Designing an antibody Fv against a DUF2442 domain-containing protein

The target is a DUF2442 domain-containing protein from Pseudomonadota: MDWDVVKVKPLDGYRLHLKLADGKEGIVDLTPLLSKKGFQELQDRDYFCRVFPFLGALTWPNGQDISPEWVLEHLTPNTEEVPV

The starting Fv, with heavy (HC) and light (LC) chains each numbered sequentially: VH: QVQLVQSGAEVKKPGASVKVSCKASGYTFTSSGINWMRQAPGQGLEWMGWIKTFKGGTTYADKFQGRVTFTLDTSISTAYMELSRLRSDDTAVYYCARLNRGIPSSGFRLDIWGQGTLVTVSS VL: DVVMTQSPLSLPVTLGQPASISCRSSQSLSPNPGLNALHWYLQKPGQSPQLLIYLASRRFSGVPDRFSGSGSGTDFTLKISRVEAEDVGVYYCMQYLTYLGTFGQGTKLEIK

Computed backbone of the complex, before any changes:
Amino acid sequence: MDWDVVKVKPLDGYRLHLKLADGKEGIVDLTPLLSKKGFQELQDRDYFCRVFPFLGALTWPNGQDISPEWVLEHLTPNTEEVPV
Amino acid sequence: QVQLVQSGAEVKKPGASVKVSCKASGYTFTSSGINWMRQAPGQGLEWMGWIKTFKGGTTYADKFQGRVTFTLDTSISTAYMELSRLRSDDTAVYYCARLNRGIPSSGFRLDIWGQGTLVTVSS
Amino acid sequence: DVVMTQSPLSLPVTLGQPASISCRSSQSLSPNPGLNALHWYLQKPGQSPQLLIYLASRRFSGVPDRFSGSGSGTDFTLKISRVEAEDVGVYYCMQYLTYLGTFGQGTKLEIK
Repeated sequence: MDWDVVKVKPLDGYRLHLKLADGKEGIVDLTPLLSKKGFQELQDRDYFCRVFPFLGALTWPNGQDISPEWVLEHLTPNTEEVPV
Repeated sequence: QVQLVQSGAEVKKPGASVKVSCKASGYTFTSSGINWMRQAPGQGLEWMGWIKTFKGGTTYADKFQGRVTFTLDTSISTAYMELSRLRSDDTAVYYCARLNRGIPSSGFRLDIWGQGTLVTVSS
Repeated sequence: DVVMTQSPLSLPVTLGQPASISCRSSQSLSPNPGLNALHWYLQKPGQSPQLLIYLASRRFSGVPDRFSGSGSGTDFTLKISRVEAEDVGVYYCMQYLTYLGTFGQGTKLEIK
């Protein structure tokens, strides 16, 4: 799927650099989600970094995930020369 | 309150086509995918494929490739499954289900199912 | 093609006793350590299927705690600690490792 996440790289804080199936790249900041039920475990930096793409979603080993649809709504597009 | 409501039963002859609708309510339709399954009488569940409701990307099971088409009308929160060149062994109850990948913690699950649509193919 | 094999296919159980259903996949359902793309559904008589367990071990909202799932890789188990009359129906395991799912054959649970 064009908007599927295919690559993810953890950045400083709780930000992720993402590559989508259509070649677009960008950054999402997950800080607003860390207080939500089911997501507090991501506050552990080592655990946060264990994110991987699975079926186009951002996924963690204990079952947290974030849909590609949410990603598209909150992605800061890297279509210009924006520093990472 | 979250529901998927399917169109009514159909009786078709071999060689015809059938189009089953699946209308969503109680959630943001474009936030999840719609999956299609069928169940022949006395048989188990068979996955046919799915459609992403955000931009309409489709995946079909190999068995149905070339005979099934999934489409959307997002203005009325409705997904469609059309199966062509029907055979008697296509007689089944057809289900739609929501692939909930929501936030937080979604888990890639079919959490809401339609009531099913019986399609009978007979000469 | 991921093949899902359930056993037993028919499971008569005395009310109040435990039940156990096995599901085996033809390949590992673990895309990453700690995650298994295996789900369990119950289809009660005359009803649409309903989700019970997702990601091998997580109970869906409203599912009683007498239902539990376990296993990893290729071998998975659904357990009911004490069967109740409302648990009658056909249980399906389902893999969703790729963009296409595959169901097991189903296990018909009946009260004997």

Nobody has measured binding here; every structure and outcome is a computed prediction.

If HC S31D/LC Y99N is introduced, binding is predicted to weaken, so the starting design stays the reference. LC Y99 hydrogen bonds to target D4 and rests against target L55, while HC S31 only grazes target E69. The mutant cannot be placed reliably. Asparagine may be too short to replace the tyrosine, and aspartate may repel target E69.

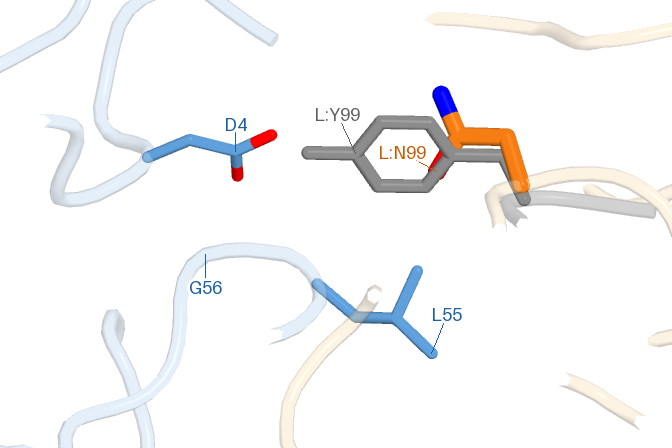
LC Y99N laid onto the earlier pose, with the old side chain gray, the new one orange, and target D4, L55 and G56 blue. These views use one predicted model apiece and draw its polar contacts as dashes; the description keeps to bonds found in a majority of the models.

HC K52R/LC Y96W likely makes a better binder, by prediction, and becomes the reference. The arginine keeps the lysine's packing against target M1 and W3, though not its salt bridge to target D4. Either aromatic at LC 96 just brushes target F54 and L55, and the HC S106 backbone loses a hydrogen bond to target D65. These contacts don't explain the gain.

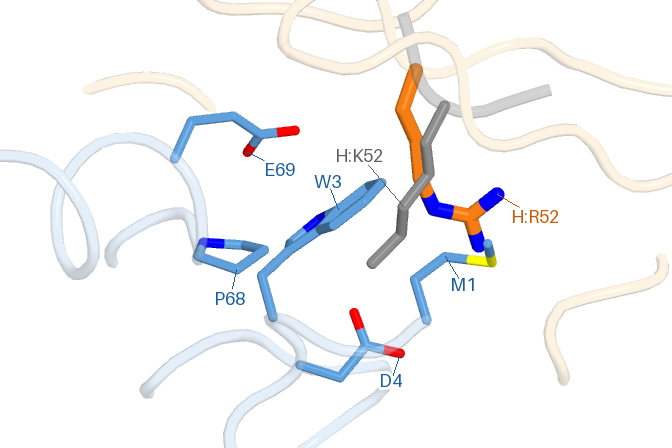
HC K52R near target M1, W3, D4 and E69.

The mutant HC F108L/LC A37V/LC R58Y is classed as neutral for predicted affinity and is not kept. Leucine at HC 108 holds on to target L55 but lets go of target F54, which LC 37 touches as either alanine or valine. LC Y58 gives up the arginine's hydrogen bond to the target N62 backbone, and LC Y99 loses its bond to the target G56 backbone. Those losses seem tolerable, at least in this combination.

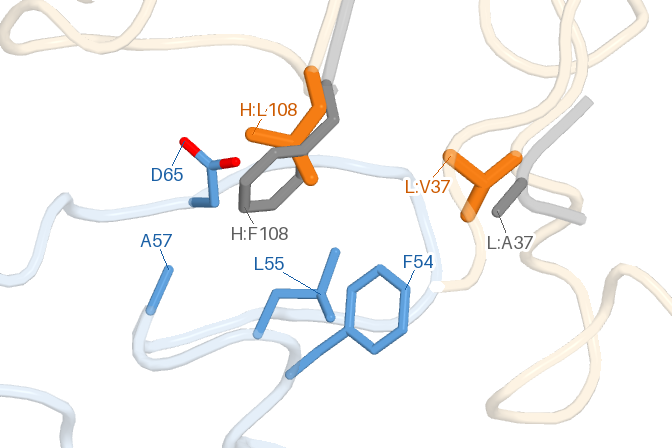
HC F108L and LC A37V with target F54, L55, A57 and D65.

With HC F108R/LC L35H present, the modelled hold on the target loosens sharply, and the reference stands. HC F108 normally lies against target F54 and L55, and LC L35 against target F52; the mutant has no dependable binding mode. This patch is greasy, so charged or polar replacements probably pay to shed water and get little back. Either swap could be responsible.

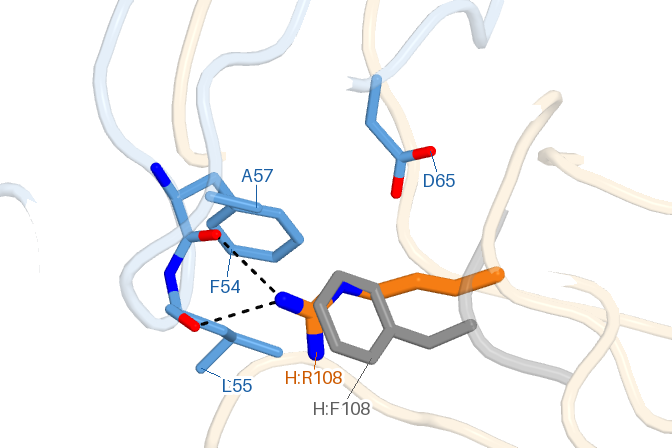
HC F108R beside target F54, L55, A57 and D65.

In the computational screen, HC I103F/LC L97I is predicted to strengthen binding, and both swaps carry forward. HC I103 touches target L33 and W70, whereas the phenylalanine meets target F39. LC 97 goes from skimming target F54 and L55 to packing properly against that F54. Both are plausible hydrophobic gains, but their contributions can't be separated.

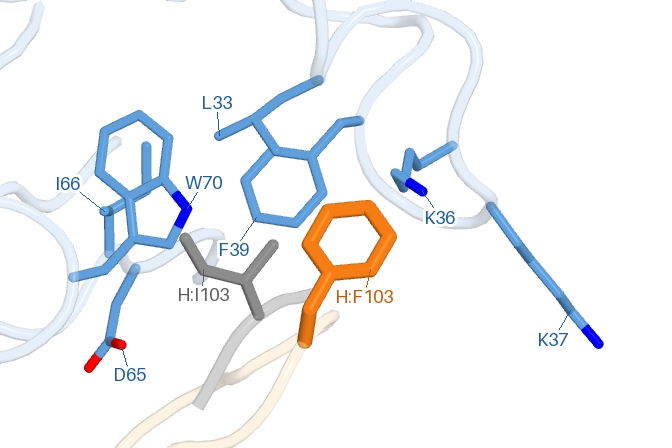
HC I103F among target L33, K36, F39 and W70.

If HC S106A/HC F108T goes in, binding is expected to stay about the same, and the reference is unchanged. HC 106 trades packing on target G63 for a glancing contact with target D65. HC 108, which sat against target L55, now only brushes it and target F54. Apparently the ring at HC 108 is dispensable, and even a small polar side chain can fit.

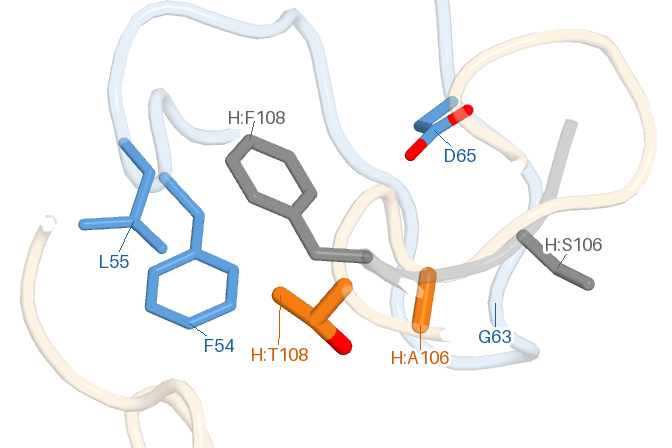
HC S106A and HC F108T with target F54, L55, G63 and D65.

LC L55D/LC R58S is likely a poorer binder than the reference in the prediction, and is dropped. LC L55 lightly touches target G63 and LC R58 hydrogen bonds to the target N62 backbone; neither replacement keeps a stable contact. The mutant containing LC R58Y lost that same bond without penalty, so the cost may come from the new negative charge or from vacating this edge altogether.

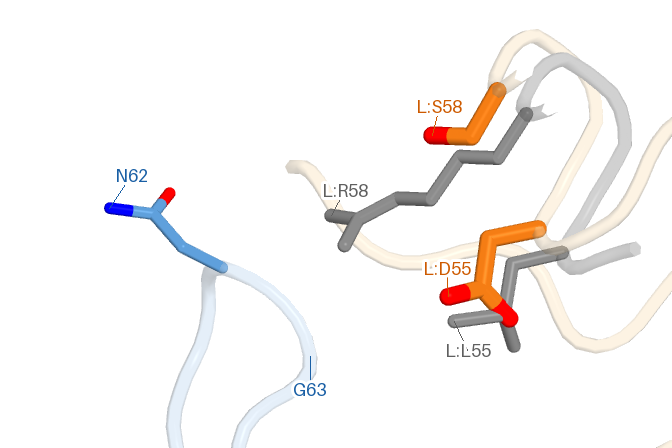
LC R58S and LC L55D near target N62 and G63.

The mutant HC S105I/LC T98Q falls in the affinity-reducing class by computation and is also left behind. HC S105 sits against target D65 and shares a main-chain hydrogen bond with it. Isoleucine makes only faint contacts with target G38, G63, Q64 and D65, while LC 98 grazes target L55 either way. A bulky, branched side chain may keep the loop from settling onto target D65.

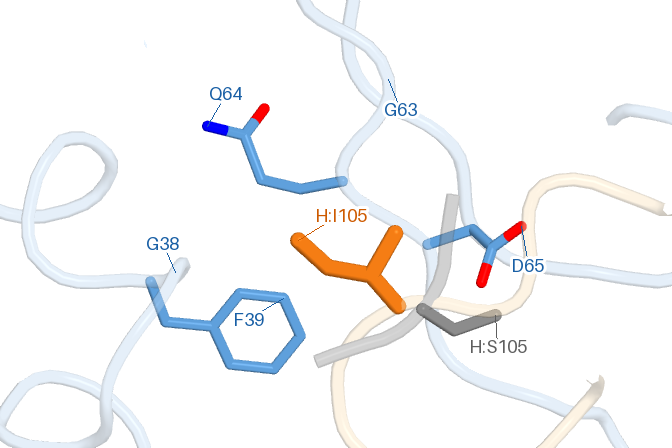
HC S105I with target G38, G63, Q64 and D65.

Provided HC N100G/HC R101Y/HC S106P is present, the predicted hold tightens, making this the new reference. HC Y101 keeps the arginine's contacts with target S67 and P68 and adds packing and a hydrogen bond to target E69, a natural job for a ring tipped with a hydroxyl. HC 100 has no lasting target contact before or after, and HC 106 goes from packing on target G63 to skimming it and target D65.

Elsewhere, the HC G102 backbone gains a hydrogen bond to target D65, HC F54 reaches target W3, and HC F108 reaches target A57. Glycine and proline may reshape CDR-H3 to seat it better, so the tyrosine can't take sole credit.

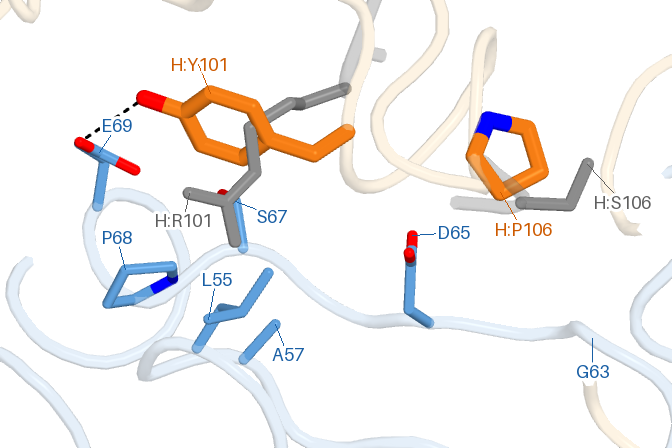
HC R101Y and HC S106P with target G63, D65, S67, P68 and E69.

The screen predicts that LC W96Q/LC I97L weakens binding, so the reference stays. Locally little changes: LC 96 still brushes target F54 and L55, and LC 97 still leans on target F54. Farther off, HC Y101 loses its hydrogen bond and packing with target E69, and HC F54 leaves target W3. HC F103 gains contact with target L33 and main-chain bonds to target D65 and S67, evidently without making up the difference. These CDR-L3 residues may influence how the heavy chain sits.

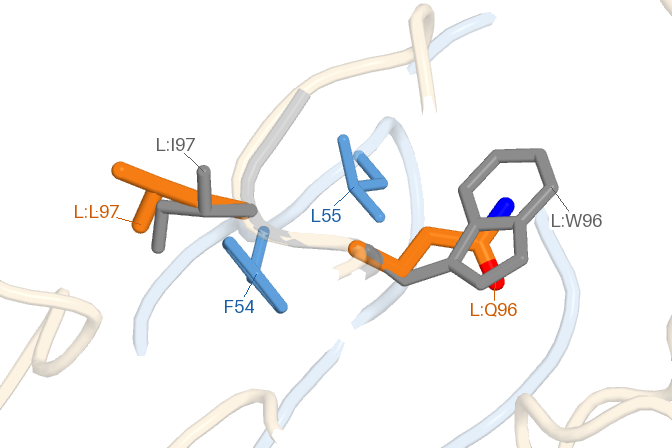
LC I97L and LC W96Q beside target F54 and L55.

If HC Y101R/LC N32F/LC L100P is introduced, predicted binding falls steeply, and nothing is kept. In the reference, HC Y101 covers target S67, P68 and E69, LC N32 touches target F52, and LC L100 has no consistent partner on the target. The mutant yields no trustworthy placement. Earlier references docked with arginine at HC 101, which casts suspicion on crowding by LC F32 or a loop distorted by LC P100.

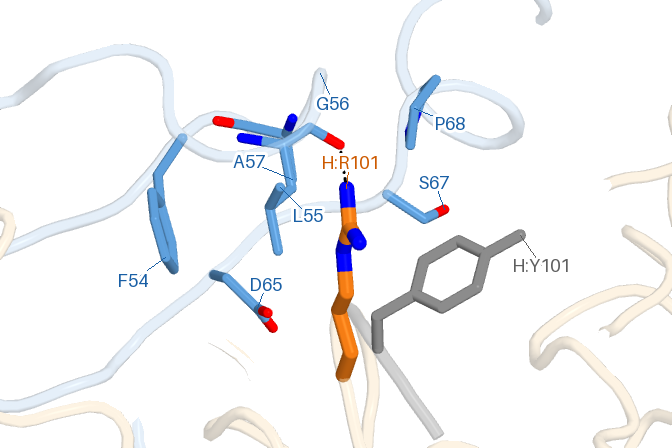
HC Y101R near target L55, D65, S67 and P68.

HC R52Y/HC P106R/LC G34M is modelled as a much poorer binder than the reference and is discarded. In this reference, HC R52 packs against target M1 and W3 and forms salt bridges with target D4 and E69. Tyrosine touches target W3 and P68 but cannot pair with those charges. HC R106, replacing a lightly engaged proline, forms a salt bridge with target D65, bonds to the backbone of target F54 and L55, and contacts target A57 and S67. LC M34 sits more firmly on target P61 than glycine did.

The binder also shifts: HC F103 picks up target E69 and W70, while HC Y101 leaves target S67 and P68 and HC F54 leaves target W3. Attractive new contacts seem to be poor compensation for disturbing the established ones.

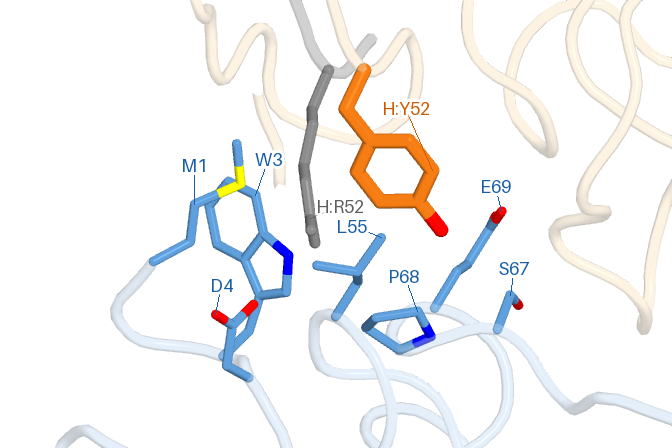
HC R52Y with target M1, W3, D4, P68 and E69.

The mutant HC F54N/HC K55L is classed as strongly reducing predicted affinity, leaving the reference in place. HC F54 spans target W3, E69 and L72, but asparagine reaches only target E69. HC 55 contacts target W3 as either lysine or leucine. Lost aromatic packing is the likelier cause, although removing a positive charge near an acidic surface may contribute.

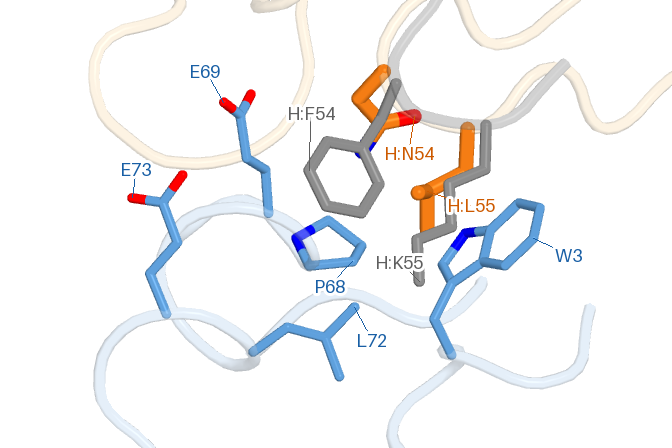
HC F54N and HC K55L beside target W3, E69 and L72.

With HC F103L/HC R109K/LC I97L in place, the computed hold tightens, and this becomes the reference. HC L103 keeps the phenylalanine's current contacts with target K36 and F39 and adds target L33, suggesting that leucine fits this hydrophobic spot more snugly. HC P106 and HC F108 now both press against target D65. Neither residue at HC 109 steadily contacts the target, and LC 97, back to leucine, eases off target F54 to graze it and target L55. Because LC I97L appears in both a gain and a loss, LC W96Q looks the likelier culprit in that earlier loss.

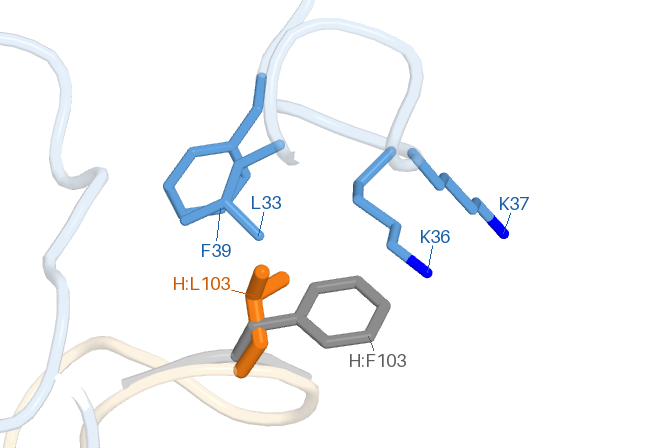
HC F103L among target L33, K36, K37 and F39.

In the screen, HC F54I/HC G107I/LC Y99P is predicted to weaken binding greatly and is not adopted. HC I54 contacts target E69 and E73 but loses the ring's packing on target W3 and L72. LC P99 still touches target L55 but lacks the tyrosine's hydrogen bonds to target D4 and the target G56 backbone. HC 107 keeps its backbone bond to target D65, yet HC G102 loses its own, and HC Y101 comes off target E69. The damage is widespread and may have several causes.

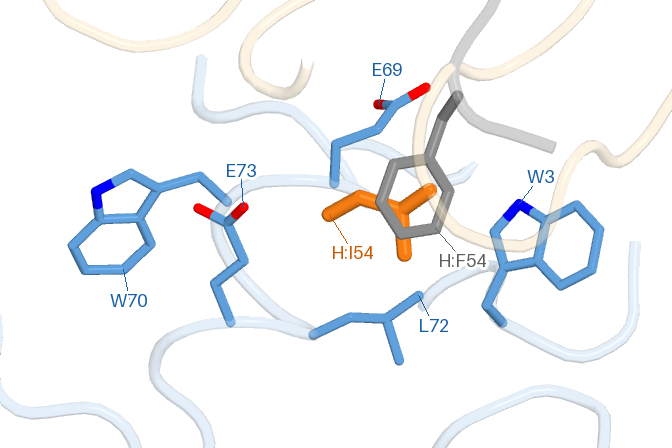
HC F54I near target W3, E69, L72 and E73.

The best design overall carries HC K52R/N100G/R101Y/I103L/S106P/R109K and LC Y96W. It has a confidently modelled interface and is predicted to bind far better than the start.

Its sequence: VH: QVQLVQSGAEVKKPGASVKVSCKASGYTFTSSGINWMRQAPGQGLEWMGWIRTFKGGTTYADKFQGRVTFTLDTSISTAYMELSRLRSDDTAVYYCARLGYGLPSPGFKLDIWGQGTLVTVSS VL: DVVMTQSPLSLPVTLGQPASISCRSSQSLSPNPGLNALHWYLQKPGQSPQLLIYLASRRFSGVPDRFSGSGSGTDFTLKISRVEAEDVGVYYCMQWLTYLGTFGQGTKLEIK

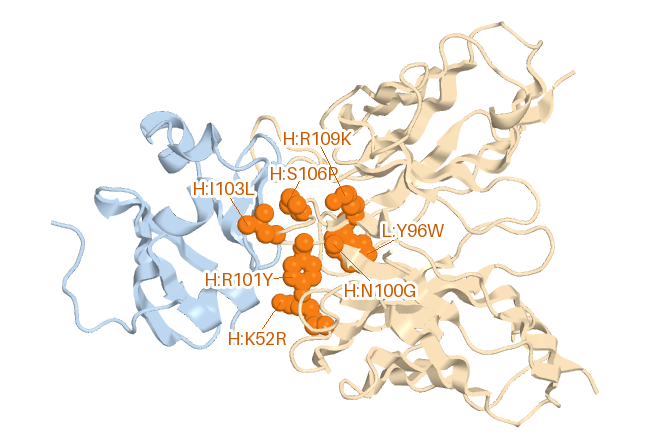
The final complex, with the target pale blue, the binder pale orange, and side chains that differ from the start as orange spheres.

Taken together, the predictions favor a CDR-H3 that offers backbone hydrogen bonds to target D65, here from HC G102 and HC G107. Around them, they favor tyrosine at HC 101 across target S67, P68 and E69, a hydrophobic residue such as leucine at HC 103 against target L33, K36 and F39, and a small residue at HC 105. In CDR-H2, they prefer arginine at HC 52 near target D4 and E69, and phenylalanine at HC 54 over target W3 and L72. On the light chain, they favor tyrosine at LC 99 for target D4, L55 and G56, tryptophan at LC 96, and largely nonpolar cover for target F52 and F54. HC 108 appears more forgiving, accepting leucine or threonine.

The predictions argue against removing the rings at HC 54 or LC 99, putting arginine at HC 106 or HC 108, adding bulk at HC 105, and stripping the contacts of LC 55 and LC 58 together. Every mutant combines swaps, so each of these single-position preferences is an inference.